# Designing a minibinder for an Acinetobacter VCBS repeat-containing protein

How can a small helical protein cover greasy side chains while also satisfying the polar groups around them? This site on a VCBS repeat-containing protein from an unclassified Acinetobacter poses that problem, mixing aromatic rings with lysines, glutamines and exposed backbone.

Target sequence, possibly a single domain: MNQQGPSKAAEQLQQAVHSYTQDQATYLKAFDDLNGDGVDDAVVLLQGPDWCGSGGCTMLIFRGLDQQEFQLVNKVTVAGPQIYVLSATSQGWKNLAVYSKGNGTVVLKFNGQAYPSNPSLLPKETAKFAPESFKLLIGQD

Starting binder, 64 residues: SQYELYYILMYQMRTHPEFLKQNPELKPLYEKFVRNVAKGIDDKEQEEIIDKLEEAFQDWLLAQ

Structure prediction before any mutation:
Amino acid sequence: MNQQGPSKAAEQLQQAVHSYTQDQATYLKAFDDLNGDGVDDAVVLLQGPDWCGSGGCTMLIFRGLDQQEFQLVNKVTVAGPQIYVLSATSQGWKNLAVYSKGNGTVVLKFNGQAYPSNPSLLPKETAKFAPESFKLLIGQD
Amino acid sequence: SQYELYYILMYQMRTHPEFLKQNPELKPLYEKFVRNVAKGIDDKEQEEIIDKLEEAFQDWLLAQ
């Protein structure tokens, strides 16, 4: 039986994304409970020439609210085609891992208000991850 | 043990086996990377190997 929840969440996320982009941008999306409050949050990777450059695309993080509404947390510039979620947390939110062209794989740690907005300013990360400590969140397959 | 640690890079290579088939000159670097992980070696050379493999993989992935 189809449930209203996933369809409603996708519709509400689209409204939030297009409110940010001010257009009908296409995007990739994934839902995860990033902050552990039992309500799914969302990660979005924008697509198309307005939102992507030579080093990657704009990524948006949304906090999930009651009734499947989404509030923009911040944007991350120039994220690679794959976004990983890690089991480790910072300030109550799961860390994310992305590739930053010219800088390598970096870990985005929530600081209490936002994730780092520019991965190219972060130190390179060569940390070893156990198989259960990371999951491909966006990267389609 | 330390040898059971799992890199995102190993995951990427396992899920995209065509990458090394299409870039066979990188196979010796990947083999050394894997051996170093198994031995717990994490020196400057290993960091450079990872950097090279990551860059090549990301470039290849974007070109698909």
């Amino acid at each position: 039986m189809n449930q209203q929840g996933p369809s409603k969440a996708a519709e509400q996320l689209q409204q939030a994304v297009h409110s940010y982009t001010q257009d009908q941008a296409t995007y990739l999306k994934a839902f995860d409970d990033l902050n552990g409050d039992g309500v799914d949050d969302a990660v979005v990777l924008l697509q198309g020439p307005d939102w992507c450059g030579s080093g990657g695309c704009t990524m948006l993080i949304f906090r999930g609210l009651d009734q499947q509404e989404f509030q923009l947390v911040n944007k991350v510039t120039v994220a690679g085609p794959q976004i990983y979620v890690l089991s480790a947390t910072s300030q109550g939110w799961k860390n994310l891992a992305v590739y930053s062209k010219g800088n390598g794989t970096v870990v985005l740690k929530f600081n209490g208000q936002a994730y780092p907005s520019n991965p190219s300013l972060l130190p390179k990360e060569t940390a070893k991850f156990a198989p259960e400590s990371f999951k491909l969140l966006i990267g389609q397959d | 043990s330390q040898y059971e640690l799992y890199y995102i890079l190993m995951y990427q290579m396992r899920t995209h086996p065509e990458f090394l088939k299409q870039n066979p000159e990188l196979k010796p670097l990947y083999e050394k990377f894997v051996r170093n992980v198994a031995k717990g070696i994490d020196d400057k050379e290993q960091e450079e190997i990872i950097d090279k493999l990551e860059e090549a993989f990301q470039d290849w992935l974007l070109a698909q």

All structures and binding effects here are computed predictions, not experimental findings. Each step makes one or more swaps in the parent sequence, the best design up to that point.

## The lysine-bearing edge

Problem 1. Binder E47, in helix 4, has no lasting contact with the target. Should I expect E47Q to leave binding intact, or change it?

Solution. Change it, for the better, in the prediction. Q47 grazes target K124 and T126, and binder Y7 gains contact with target P131. A neutral amide may suit this edge, though such light contacts explain little. E47Q joins the parent sequence.

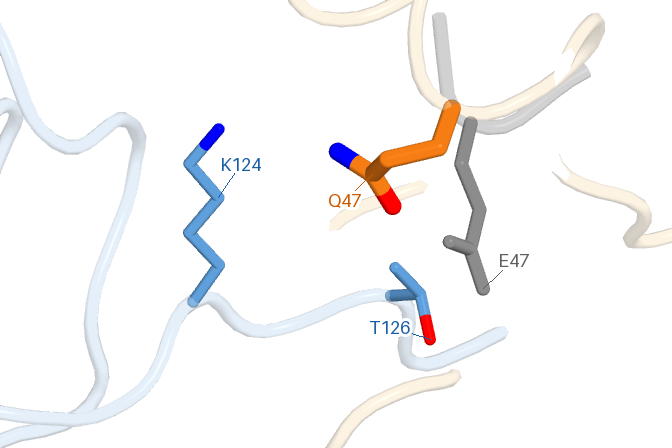
E47Q near target K124 and T126, with the old side chain gray, the new one orange and target residues blue. Here and below, any dashes link polar atoms that lie close in one sampled model; the text counts only contacts that most of the models share.

Problem 2. Binder Y6, in the N-terminal loop, rests against target K128. Tell me whether Y6K leaves predicted binding better or worse.

Solution. Worse. K6 finds no stable partner. A flexible, positive chain probably substitutes poorly for a ring beside the target's lysine. Y6 stays.

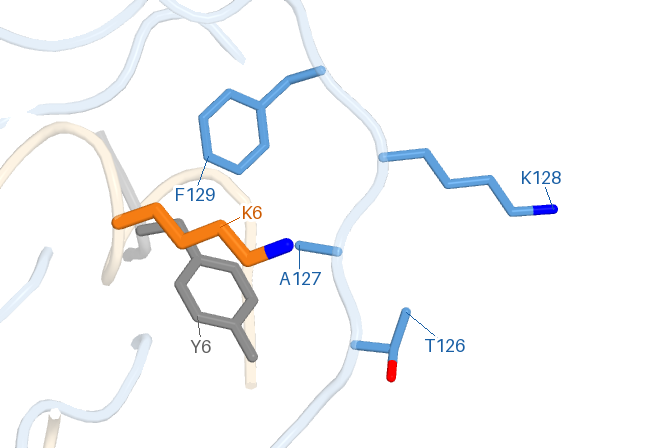
Y6K with target T126, A127, K128 and F129.

## Helix 1 and the aromatic patch

Problem 3. Binder Q12, in helix 1, hydrogen-bonds to target Q82 and Y84. Is the predicted effect of Q12E on affinity positive, negative, or null?

Solution. Negative. E12 lies against Y84 and still bonds to it, but releases Q82, perhaps because a carboxylate cannot donate hydrogen bonds as an amide can. Elsewhere, a salt bridge forms from binder D59 to target K101, while that from binder D42 to target K128 disappears. Q12 stays.

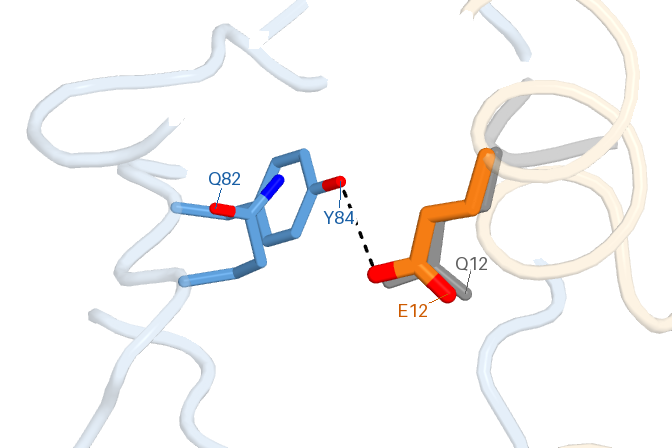
Q12E with target Q82 and Y84.

Problem 4. Binder Y11, in helix 1, sits against target Y84 and F134 and hydrogen-bonds to D141. Would Y11W strengthen the binder's grip?

Solution. No, the predicted grip weakens. W11 keeps the aromatic contacts but loses the D141 bond, and binder D42 again parts from target K128. Tyrosine's hydroxyl probably supplies something the larger ring cannot. Y11 stays.

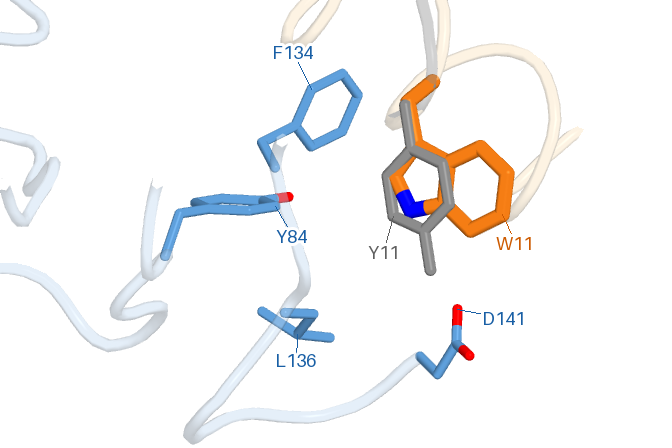
Y11W with target Y84, F134, L136 and D141.

Problem 5. Binder I8, in helix 1, nestles among target Y84, F129 and F134. Should I expect I8W to preserve binding, or change it?

Solution. Change it, much for the worse, as modelled. The binder can no longer be placed reliably, so its new contacts are unknown. Tryptophan is probably too bulky for this hollow. I8 stays.

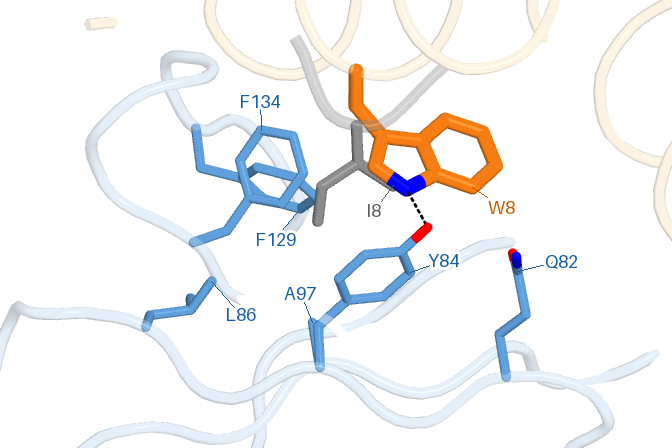
I8W with target residues including Y84, F129 and F134.

## Helix 4 and the N-terminal loop

Problem 6. Binder Y3, in the N-terminal loop, brushes target K128, while L61, in helix 4, covers target P81 and Q82. Tell me whether Y3H with L61Y leaves predicted binding better or worse.

Solution. Better. H3 has no persistent contact. Y61 keeps leucine's partners and reaches target Q140, hydrogen-bonding to its backbone. Binder Q58 replaces Q12 in bonding to target Q82. Tyrosine's longer reach and polar tip offer a plausible reason, but neither swap is tested alone. Both are carried forward.

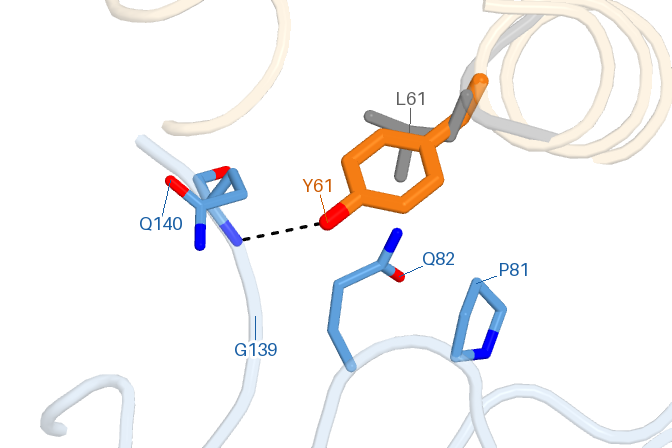
L61Y with target P81, Q82, G139 and Q140.

Problem 7. Binder Y6 now lies against target P131 and F134. Binder E54, in helix 4, leans on target Y99 and hydrogen-bonds to the side chain and backbone of T105. Is the predicted effect of Y6L with E54A positive, negative, or null?

Solution. Strongly negative. The binder shifts, L6 meets target K128, and A54 only skims Y99. Binder E4 and L5 find new partners, but binder I8 leaves target F129 and binder Q58 loses its bond to Q82. Losing the T105 bonds may matter, although the swaps cannot be judged separately. Neither is kept.

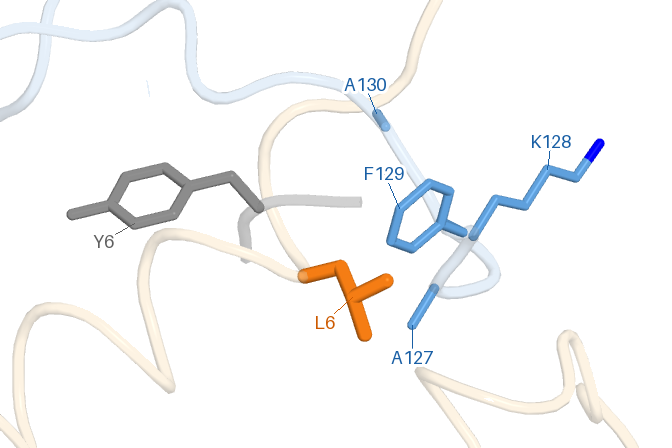
Y6L with target A127, K128, F129 and A130, the old binder laid onto the new pose.

Problem 8. Binder E54 again starts against target Y99 and bonded to T105. Would E54D strengthen the grip?

Solution. No, the predicted grip weakens greatly. D54 retains the same contacts, and binder L5 even gains one with T105, so the contacts do not explain the drop. The shorter chain may reach its partners only under strain. E54 stays.

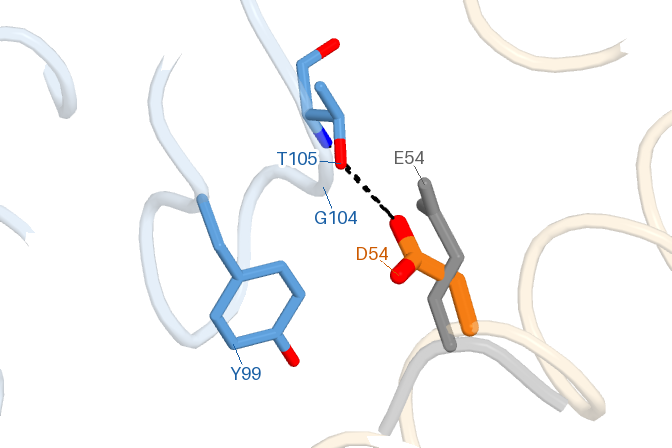
E54D with target Y99, G104 and T105.

Problem 9. Binder F57, in helix 4, makes only glancing contact with target Q82. Should I expect F57L to leave binding intact, or change it?

Solution. Change it, with a large predicted loss. L57 has no consistent target contact. Binder Y11 and T15 lose target D141, although binder Q12, H16 and Y61 gain contacts. The phenyl ring may brace the binder's helices, supporting the interface from behind. F57 stays.

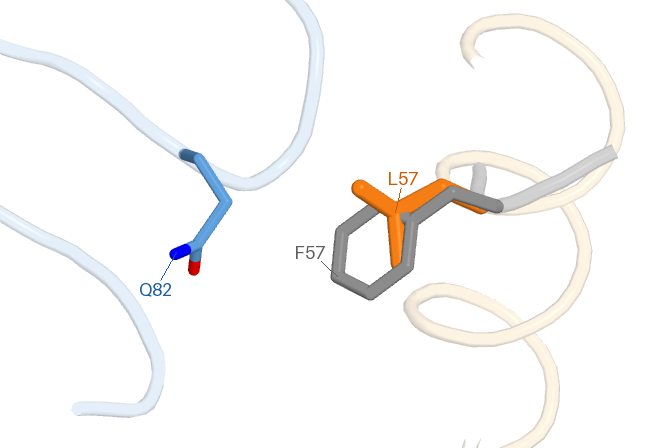
F57L with target Q82.

## The aromatic patch and its rim

Problem 10. In the current parent sequence, binder I8 still sits among target Y84, F129 and F134. Tell me whether I8W leaves predicted binding better or worse here.

Solution. Far worse. Once more, no trustworthy placement emerges. The repeat suggests that the hollow itself limits side-chain size. I8 stays.

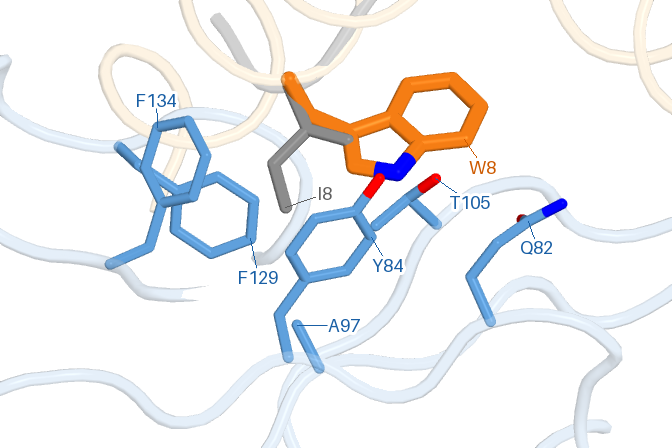
I8W with target residues including Y84, F129 and F134, the variant laid onto the earlier design's pose.

Problem 11. Binder D51, in helix 4, forms a salt bridge with target K124. Is the predicted effect of D51V positive, negative, or null?

Solution. Negative. V51 hardly reaches K124, and a new contact between binder L5 and target T105 does not compensate. The lost charge pairing is the likely cause. D51 stays.

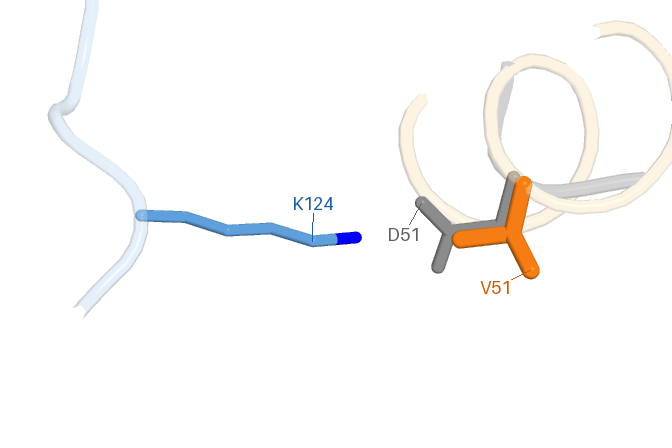
D51V with target K124.

Problem 12. Binder Y6 rests on target P131 and F134. Would Y6H strengthen the grip?

Solution. Yes, it strengthens predicted binding. H6 keeps P131, and its backbone hydrogen-bonds to that of target F129, a bond also seen in the starting design. A smaller ring may help the loop settle while preserving a flat face that lysine and leucine lack. Y6H joins the parent sequence.

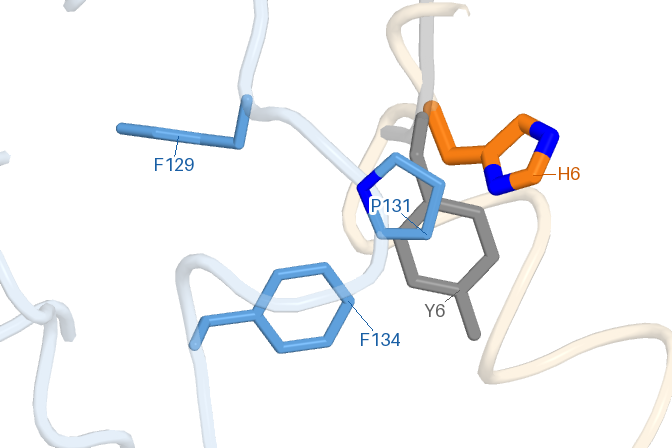
Y6H with target F129, P131 and F134.

## The length of helix 4

Problem 13. Binder E54 touches target Y99 and bonds to T105. Should I expect E54Y to leave binding intact, or change it?

Solution. Change it, and predicted binding suffers badly. Y54 lies against both residues without hydrogen-bonding. Binder L5 loses target K128, and binder I8 loses target F129. The ring probably crowds a spot suited to a slender polar chain. E54 stays.

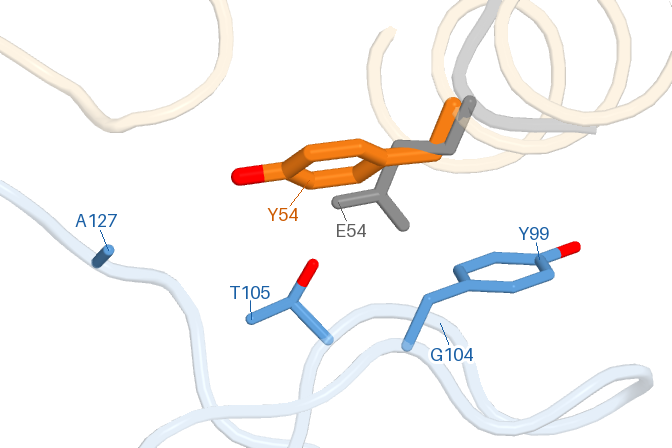
E54Y with target Y99, G104, T105 and A127.

Problem 14. Binder Q47 grazes target K124, while Y61 covers target P81 and Q82 and bonds to the Q140 backbone. Tell me whether Q47N with Y61F leaves predicted binding better or worse.

Solution. Far worse. N47 brushes target K128, and F61 touches P81 and D141 without the Q140 bond. Binder H6 loses its backbone bond, and binder Y11 trades target D141 for L136. The missing hydroxyl is a plausible cause, but Q47N may contribute. Neither is kept.

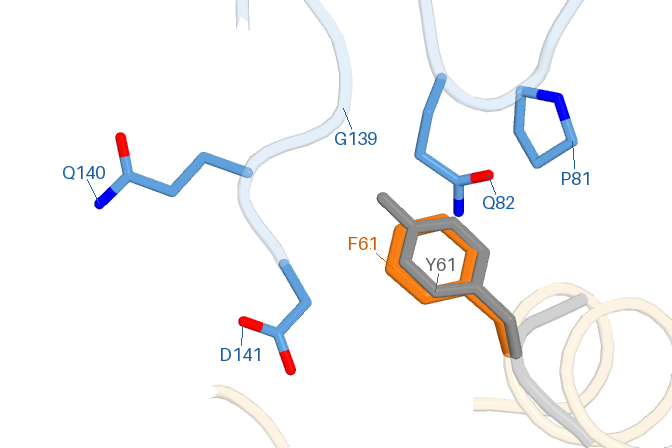
Y61F with target P81, Q82, Q140 and D141.

Problem 15. Binder E54 holds target Y99 and T105 as before. Is the predicted effect of E54V positive, negative, or null?

Solution. Strongly negative. The model gives no dependable arrangement of the complex. Valine lacks both glutamate's reach and its carboxylate, and the substitutions here together suggest that both matter. E54 stays.

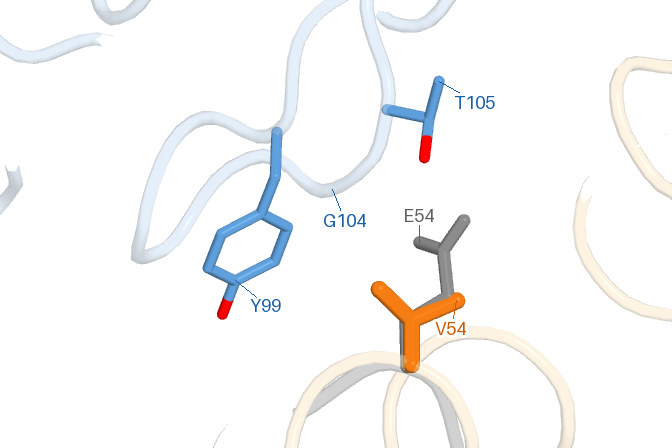
E54V with target Y99, G104 and T105.

Problem 16. Binder Q58, in helix 4, bonds to target Q82 and touches Y99. Binder Y61 covers target P81 and Q82 and bonds to the Q140 backbone. Would Q58T with Y61R strengthen the grip?

Solution. No, the predicted grip weakens sharply. T58 keeps Y99 but loses the Q82 bond, and R61 only skims target P81, Q82, Q140 and D141. Binder Y11 and T15 also lose D141. Threonine may be too short and arginine too mobile, but their effects are not separated. Neither is kept.

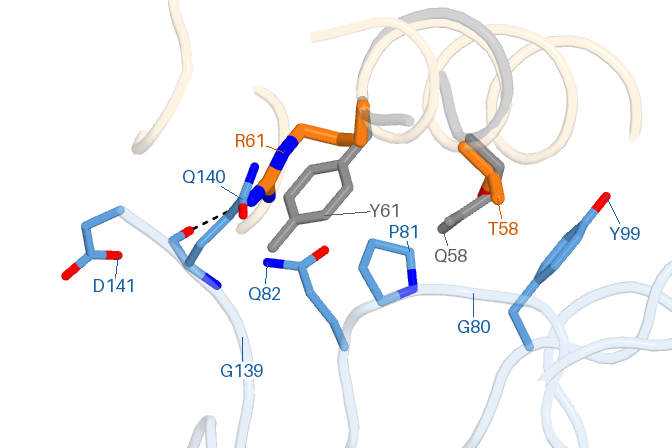
Q58T and Y61R with target residues including P81, Q82, Y99 and Q140.

## What this target wants

The best design comes from step 12 and carries Y3H, Y6H, E47Q and L61Y. It is predicted to bind far better than the start, with a confidently modelled interface.

Final sequence: SQHELHYILMYQMRTHPEFLKQNPELKPLYEKFVRNVAKGIDDKEQQEIIDKLEEAFQDWYLAQ

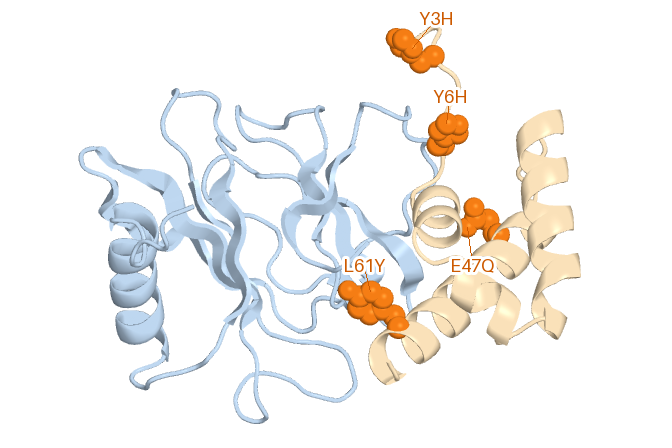
The whole final complex, with the target pale blue, the binder pale orange and side chains that differ from the start as orange spheres.

On the aromatic patch, the predictions favor compact, hydrophobic I8 among target Y84, F129 and F134, with Y11 adding a ring and a bond to target D141. They prefer neutral Q12 beside target Y84 and a small ring, H6, against target P131.

Along helix 4, they favor E54 reaching target T105, D51 pairing with target K124, neutral Q47, and F57 despite its scant direct contact. They also favor Q58 bonding to target Q82 and Y61 reaching the Q140 backbone, though that evidence comes from paired swaps.

The predictions argue against tryptophan at binder positions 8 and 11, lysine at 6, glutamate at 12, valine at 51, leucine at 57, and every tested replacement of E54, even aspartate.